Sequence changes in a minibinder against an L,D-transpeptidase domain protein

The starting design was a 65-residue minibinder, modelled with one strand and one helix lying against its target, an L,D-TPase catalytic domain-containing protein from the Rhizobium/Agrobacterium group.

Target sequence: MSRQPVKQHKRASTLMVRPAPLKISRAIVQLGHLTFPAAIGRNGRTVLKREGDGKSPISVTRLLHGFYRGDRTPAIATTLPMQRTQQSMLWCDEPRSASYNRLVKSPFALSHEEMMRKDGLYDVCLVLDWNITSRSRNRGSAIFMHMTRPGYEPTAGCVSLHPRDMRRILPYMRKGTKIRIV

Starting binder sequence: QEFSEEMLEFIEVLREFVERFPDSEVLRRLLEYVERHPDIKFAFVYLDENGNFRYVVERKGGQVQ

Here is the predicted structure of the unmutated complex.
């Protein structure tokens, strides 16, 4: 049975992150004709991202994979590689560590964040390839796409979306999907 | 019992996935299962490290894989 060509268009779109009017920590995420409000870094965007600067990097990155909370994830289907978040999962953000910008297991003595956040912001957490291969000390830890609260609180550099909107984009996400922050 | 709005949207996406990936028995069986169970409280479909579809589905009162 032949497939209709129209369905193929939904798989190839670049996800655009554009600045929103009036607030430096707000963005509009666009996927094809769909647009969604988003939060970005509390200090806006930058061409020269550094650890701790509170800014989102102006860049083209690619999705690598993601994490989902198996007990709280809404109904979602995706072609992105995912793994279930476990309590022991930490993300190392210490630039001087051999594990910088990588998943590590608790206990871990150096600076890190917990992937199983109690506040639910990482109930779905997508990993962009920012500084993943090079792991340069001056370019900051990984940038995630994750969930936001209804108030769209600023991030430290990640891109956050309402859970409803995350559910709507994930069916079109795959490893290598381009994320363009402008 | 009726499907939630979230589950109806998921079912539509899953139907599209079955059409996009007609060789996946996992997706076809999951679609049949989900369409019979409006009491599913969450479902997640994704690719594993080998590029094969996997899922987690939980109904009220228990978990089904």
């Amino acid at each position: 049975m032949s497939r209709q060509p129209v369905k193929q268009h939904k798989r190839a779109s670049t996800l655009m992150v554009r600045p929103a009017p009036l607030k430096i920590s707000r963005a509009i995420v666009q996927l094809g004709h769909l647009t969604f409000p988003a939060a970005i870094g509390r200090n806006g965007r930058t061409v020269l991202k550094r650890e701790g600067d509170g800014k989102s990097p102006i860049s083209v990155t690619r999705l690598l994979h993601g994490f989902y909370r198996g007990d709280r994830t809404p109904a979602i289907a995706t072609t992105l590689p995912m793994q279930r978040t476990q309590q022991s999962m930490l993300w190392c953000d210490e630039p001087r560590s051999a594990s910088y910008n990588r998943l590590v297991k608790s206990p871990f003595a150096l600076s890190h964040e917990e992937m199983m956040r109690k506040d639910g912001l990482y109930d779905v957490c997508l990993v962009l390839d920012w500084n993943i291969t090079s792991r340069s000390r001056n370019r900051g830890s990984a940038i995630f796409m994750h969930m936001t609260r209804p108030g769209y609180e600023p991030t430290a550099g990640c891109v956050s979306l309402h859970p409803r909107d995350m559910r709507r984009i994930l069916p079109y996400m795959r490893k290598g999907t381009k994320i363009r922050i402008v | 019992q009726e499907f939630s709005e979230e589950m109806l949207e998921f079912i539509e996406v899953l139907r599209e996935f079955v059409e996009r990936f007609p060789d996946s028995e996992v997706l076809r069986r999951l679609l049949e299962y989900v369409e019979r169970h409006p009491d599913i409280k969450f479902a997640f479909v994704y690719l594993d490290e080998n590029g094969n579809f996997r899922y987690v589905v939980e109904r009220k009162g228990g978990q089904v894989q």

The binder's first strand paired with a target strand, with backbone hydrogen bonds running from binder A43, V45 and L47 to target I76, T78 and M82. Alongside, binder F44 and Y46 covered target Y68 and M82, while binder F42 rested against the target loop at G70 and T73. From the first helix, binder F10, V13 and F17 lay over a patch formed by target A75 to T79 and P171, and binder E6 and E9 made salt bridges with target R167.

All structures and outcomes here were computed, and none was confirmed by experiment. Each trial changed the parent sequence, meaning the best design up to that point, and was compared with it.

1. Y46→L came out behind in the prediction. In the binder's first strand, the tyrosine had lain against target Y68 and M82, whereas leucine only grazed them, and neighbouring binder L47 lost its backbone hydrogen bond to target M82. The smaller side chain probably could not span the surface that the ring had covered.

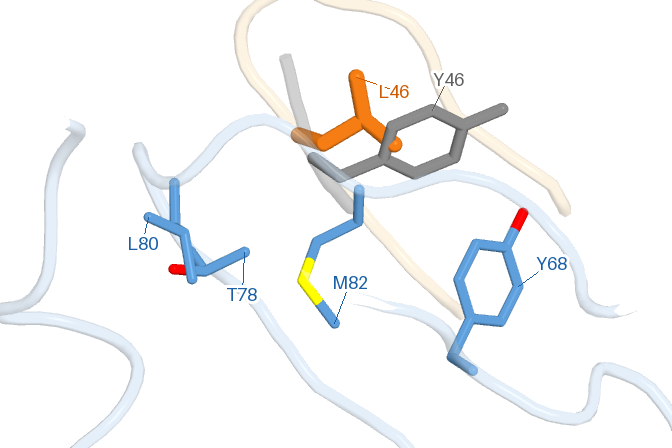
Y46→L is shown with target Y68, T78, L80 and M82, with the old side chain in gray, the new one in orange and target residues in blue. Each close-up shows one of several predicted models, with close polar atoms joined by dashes; the description keeps to bonds found in a majority of the models.

2. L47→K came out ahead and was carried into the parent sequence. Like leucine, lysine at this strand position leaned on target T79 and made a backbone hydrogen bond to target M82. The contacts therefore did not explain the gain.

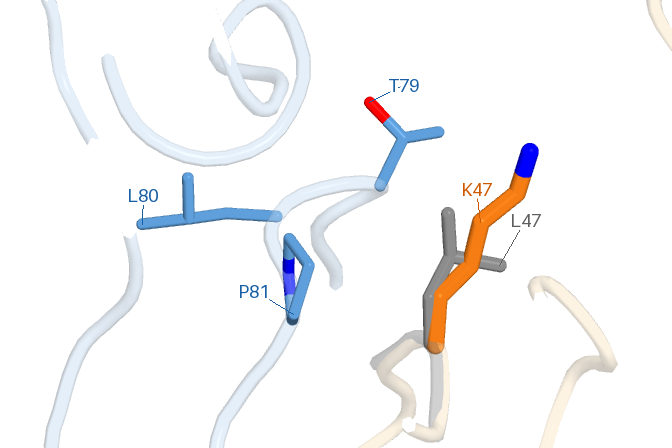
L47→K is shown beside target T79, L80 and P81.

3. V13→S, in the first helix, fell behind the parent sequence. Serine still touched target P171, as valine had. A small polar side chain presumably made a poorer partner for the nonpolar proline ring than valine's branched hydrocarbon.

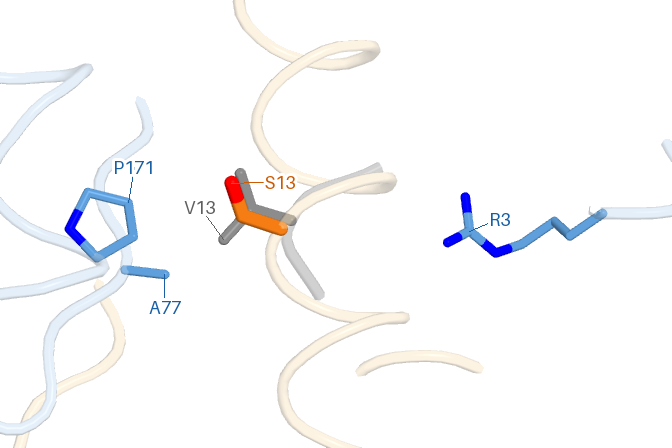
V13→S appears with target R3, A77 and P171.

4. K47→R finished about level, so lysine stayed. Arginine kept the contacts with target T79 and M82 and added a backbone hydrogen bond to target L80, while binder Y46 gained a hydrogen bond to target Y68. These additions brought no clear predicted benefit, and the two long, positive side chains seemed interchangeable.

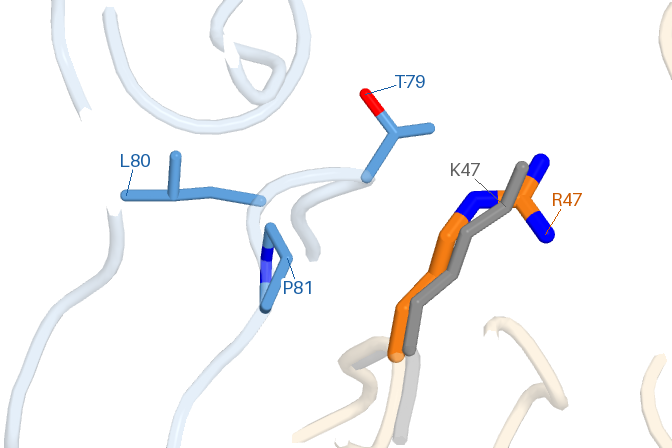
K47→R is drawn next to target T79, L80 and P81.

5. F17→Y and A43→M together came out far behind in the prediction. On the helix, tyrosine kept phenylalanine's contacts with target A77, T78, T79 and P171 and hydrogen-bonded to the backbone of the last two, while binder R20 lost its bond to target P171. On the strand, methionine retained the backbone pairing with target I76 and extended it to target A75. Burying a hydroxyl or fitting in a longer side chain may have been costly, but neither change was tried alone.

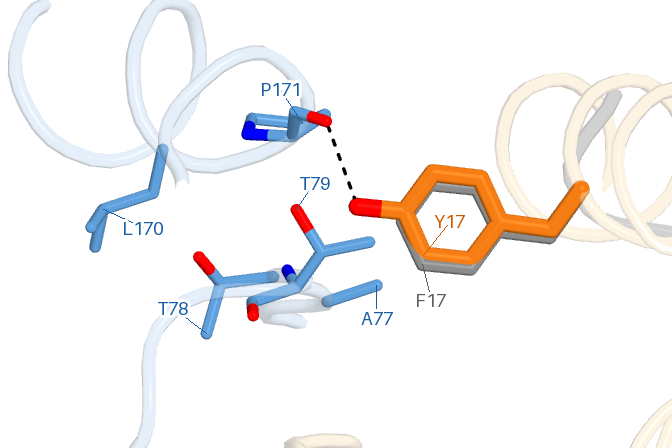
F17→Y is shown among target A77, T78, T79, L170 and P171.

6. F42→R put the design ahead and joined the parent sequence. Phenylalanine had rested on target G70 and T73, whereas arginine lay along target D71, T73 and P74 and hydrogen-bonded to the D71 backbone. Next door on the strand, binder A43 gained a backbone hydrogen bond with target P74. The loop's backbone carbonyls and acidic residue plausibly suited a long, positively charged hydrogen-bond donor.

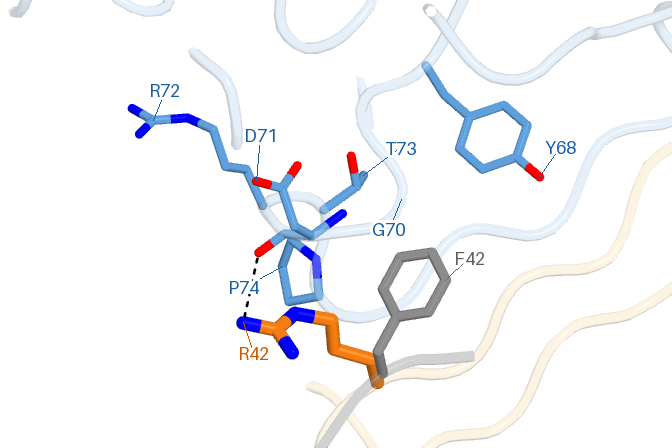
F42→R appears with target Y68 and the target loop from G70 to P74.

7. With R42→E, the design came out behind. Glutamate lost arginine's hydrogen bond and close fit to the loop, merely brushing target G70, D71 and R72. A carboxylate cannot donate a hydrogen bond to a carbonyl, and it may also have been repelled by target D71.

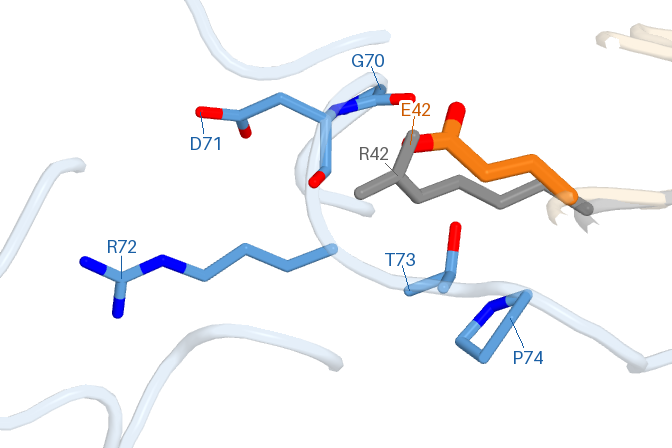
R42→E is drawn with target G70, D71, R72, T73 and P74.

8. K47→L, a return to the starting residue, left the prediction about even, and lysine was retained. Both residues touched target T79 and, in this background, made backbone hydrogen bonds to target L80 and M82. Elsewhere, binder R42 and A43 let go of target P74, binder R42 reached target R72, and binder Y46 bonded to target Y68. Lysine's earlier advantage thus seemed to depend on the surrounding sequence.

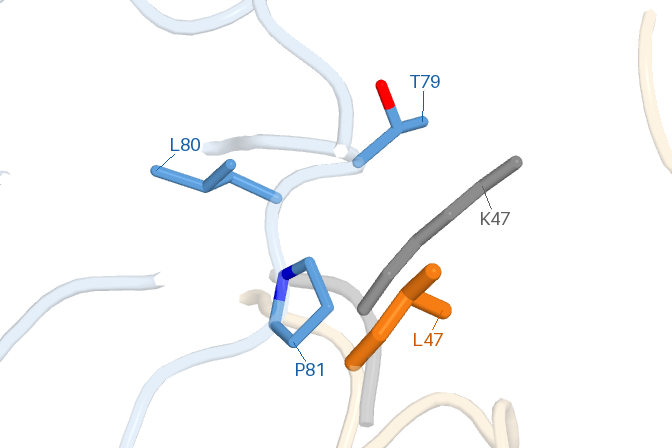
K47→L is shown near target T79, L80 and P81.

9. V45→Y made little difference and was not kept. The backbone hydrogen bonds from this mid-strand position to target I76 and T78 survived. Tyrosine gave up valine's contact with target A77, but binder V13 picked that residue up and binder F44 spread onto target G70 and A75, which may have compensated.

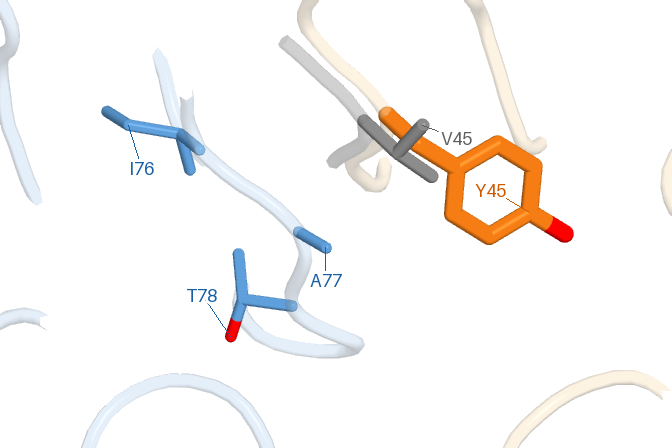
V45→Y appears beside target I76, A77 and T78.

10. F17→V combined with R20→K landed far behind. In the parent's helix, F17 had covered target A77, T78, T79 and P171, and R20 had hydrogen-bonded to the backbone of target P171. The variant could not be placed reliably on the target, so its contacts were unknown. Losing the large ring was a plausible cause, though the two changes could not be separated.

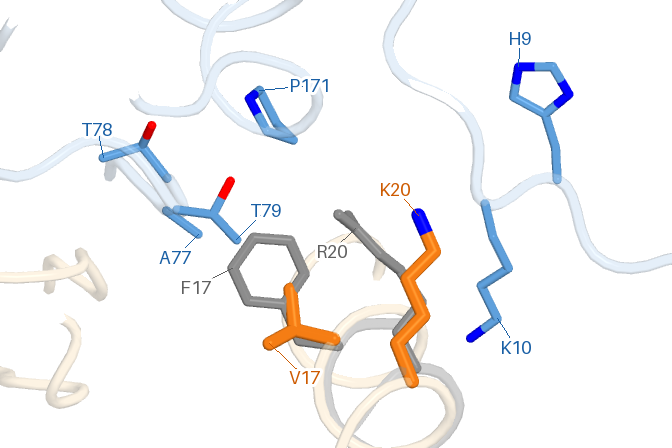
F17→V and R20→K are shown with the variant laid onto the earlier design's pose, near target H9, K10, A77, T78, T79 and P171.

11. V45→S came out far behind in the prediction. Serine preserved the backbone pairing with target I76 and T78 and still touched target A77, so its own contacts did not explain the drop. Elsewhere, binder R20 lost its bond to target P171, and binder R42 and A43 lost hold of target P74. Since tyrosine had been tolerated, the position probably needed a strand-favoring residue with substantial nonpolar surface.

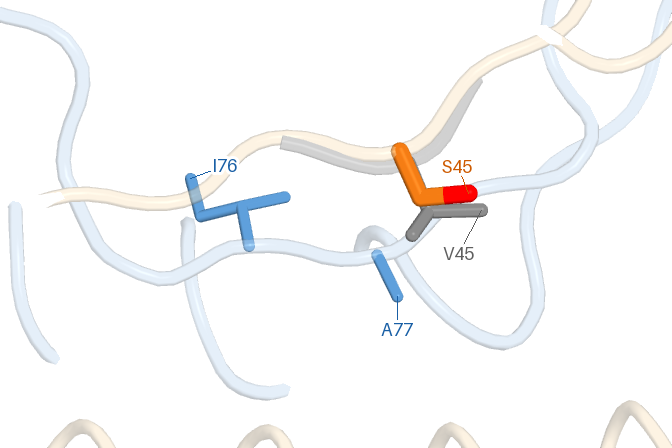
V45→S is drawn with target I76 and A77.

12. Y46→F ran about level with the parent sequence, which kept its tyrosine. Phenylalanine sat against target Y68 and M82 just as tyrosine had. Taken with the leucine result, this suggested that the aromatic ring mattered and the hydroxyl was dispensable.

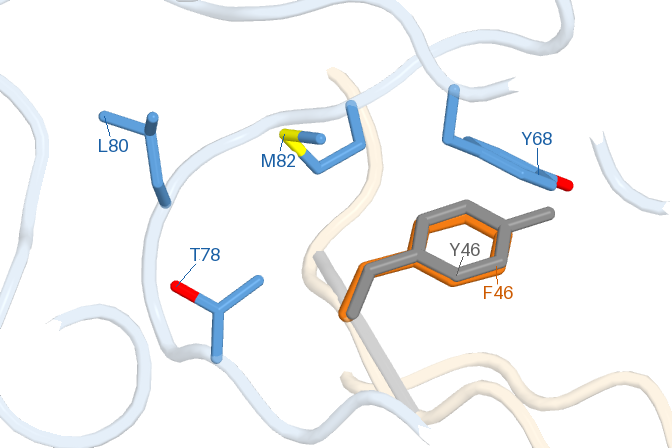
Y46→F is shown with target Y68, T78, L80 and M82.

13. Y46→Q left the design behind its parent. Glutamine exchanged the ring's contacts with target Y68 and M82 for a hydrogen bond to the M82 backbone, and the binder shifted. Binder K47 lost its backbone bonds to target L80 and M82, and binder R42 came away from target T73. As with leucine, removing the ring appeared to loosen this end of the strand.

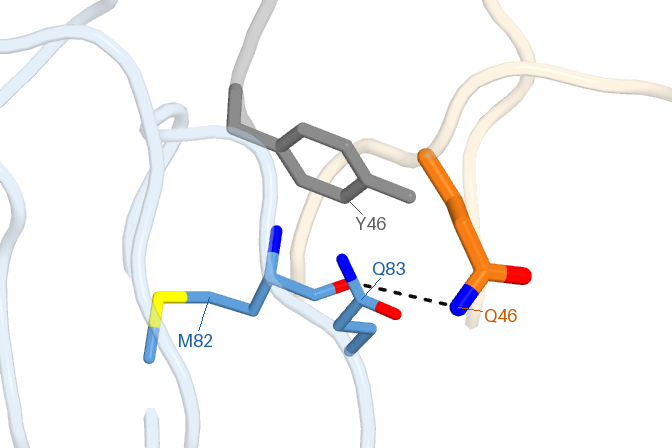
Y46→Q is shown with the old binder laid onto the new pose, beside target M82 and Q83.

14. K41→I produced no real change in the prediction and was set aside. Either residue at this strand position only skimmed target P74, which probably explained the indifference. Binder V13 gained contact with target A77 and binder F44 with target G70 and A75, while binder R42 lost target T73.

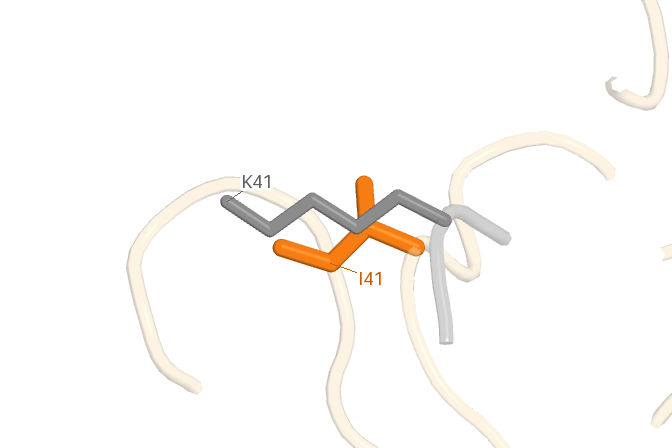
K41→I is shown with no target residue close enough to be drawn.

15. F44→I together with Y46→F came out ahead, and both entered the parent sequence. Isoleucine kept the contacts with target Y68 and I76 and added target T73, while binder F46 stayed against target Y68 and M82. Binder R42 gained hydrogen bonds to the backbone of target G70 and T73, and binder V13 reached target A77, although binder K47 lost its bond to target L80. Because Y46→F alone had been neutral, the gain probably came from F44→I or from the combination. The compact, strand-favoring isoleucine may have let binder R42 settle closer to the loop.

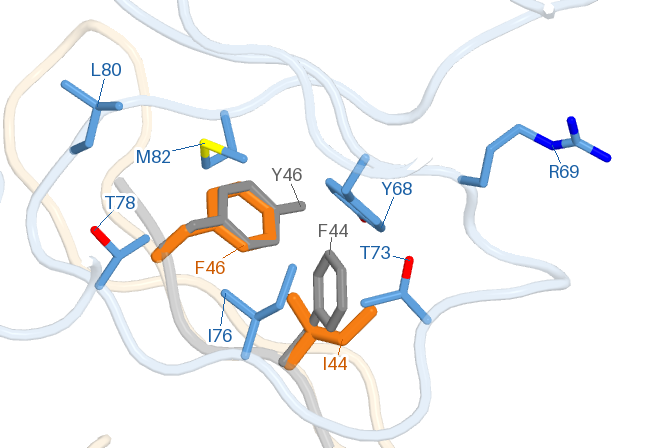
F44→I and Y46→F appear with target Y68, R69, T73, I76, T78, L80 and M82.

16. Q63→E came out about even and was not adopted. Neither glutamine nor glutamate made lasting contact with the target from this loop near the binder's C terminus, so the added charge probably had little to act on.

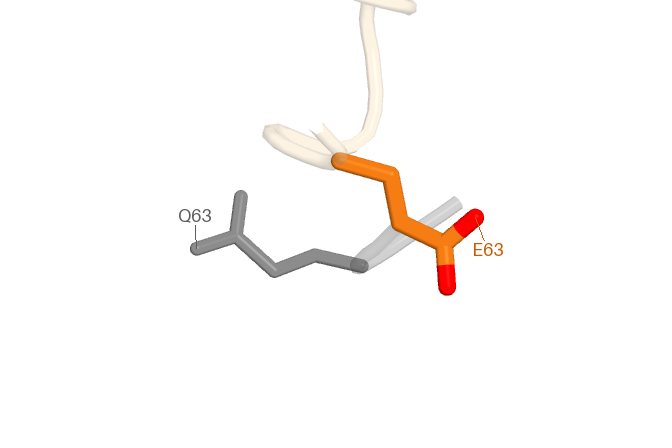
Q63→E is shown with the old binder laid onto the new pose and no target residue near enough to be drawn.

17. I44→W was roughly tied with the parent sequence, so isoleucine remained. Tryptophan kept contact with target Y68 and I76, reached target G70, A75 and R84, and hydrogen-bonded to the backbone of target T73. Binder R42, however, lost both its bond and its contact with that threonine. The large ring seemed to gain ground at its neighbour's expense.

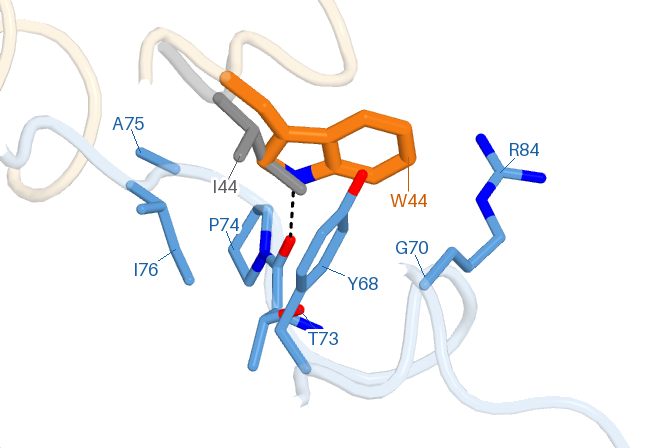
I44→W is drawn among target Y68, G70, T73, P74, A75, I76 and R84.

The best design overall came from trial 15 and carried F42→R, F44→I, Y46→F and L47→K. It came out far ahead of the starting design in the prediction, with a confidently modelled interface.

Final binder sequence: QEFSEEMLEFIEVLREFVERFPDSEVLRRLLEYVERHPDIKRAIVFKDENGNFRYVVERKGGQVQ

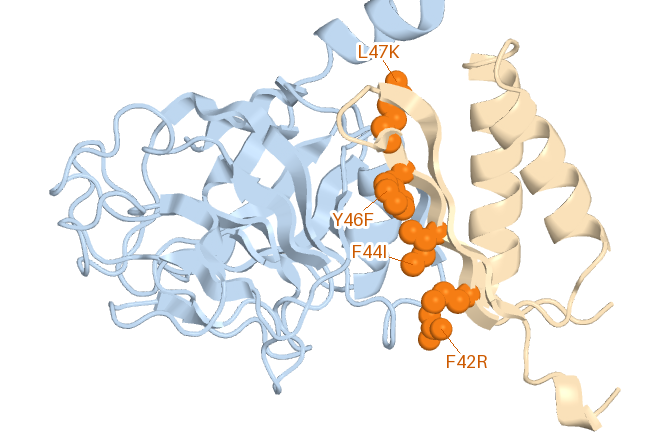
The whole final complex is shown with the target in pale blue, the binder in pale orange and the side chains that differ from the start as orange spheres.

Against this target, the predictions favored a binder strand, positions 42 to 47, whose backbone paired with the target between P74 and M82. On that strand they favored arginine at 42 to bond to the target loop around D71, and a hydrophobic residue at 44 against target Y68 and I76, with isoleucine and tryptophan faring alike. Valine or tyrosine served at binder position 45, and an aromatic ring at 46 covered target Y68 and M82. Binder position 47 was more permissive, with lysine's edge over leucine depending on context.

On the binder's helix, the favored design kept F10, V13 and F17 as a nonpolar face against target A75 to T79 and P171. Binder R20 bonded to the backbone of target P171 and binder E9 paired with target R167, though binder positions 9 and 10 were never varied. The predictions argued against serine at binder positions 13 and 45, glutamate at 42, leucine or glutamine at 46, and both paired changes that replaced F17. Extra hydrogen bonds alone were no assurance of stronger predicted binding, particularly when they came at the cost of nonpolar contact.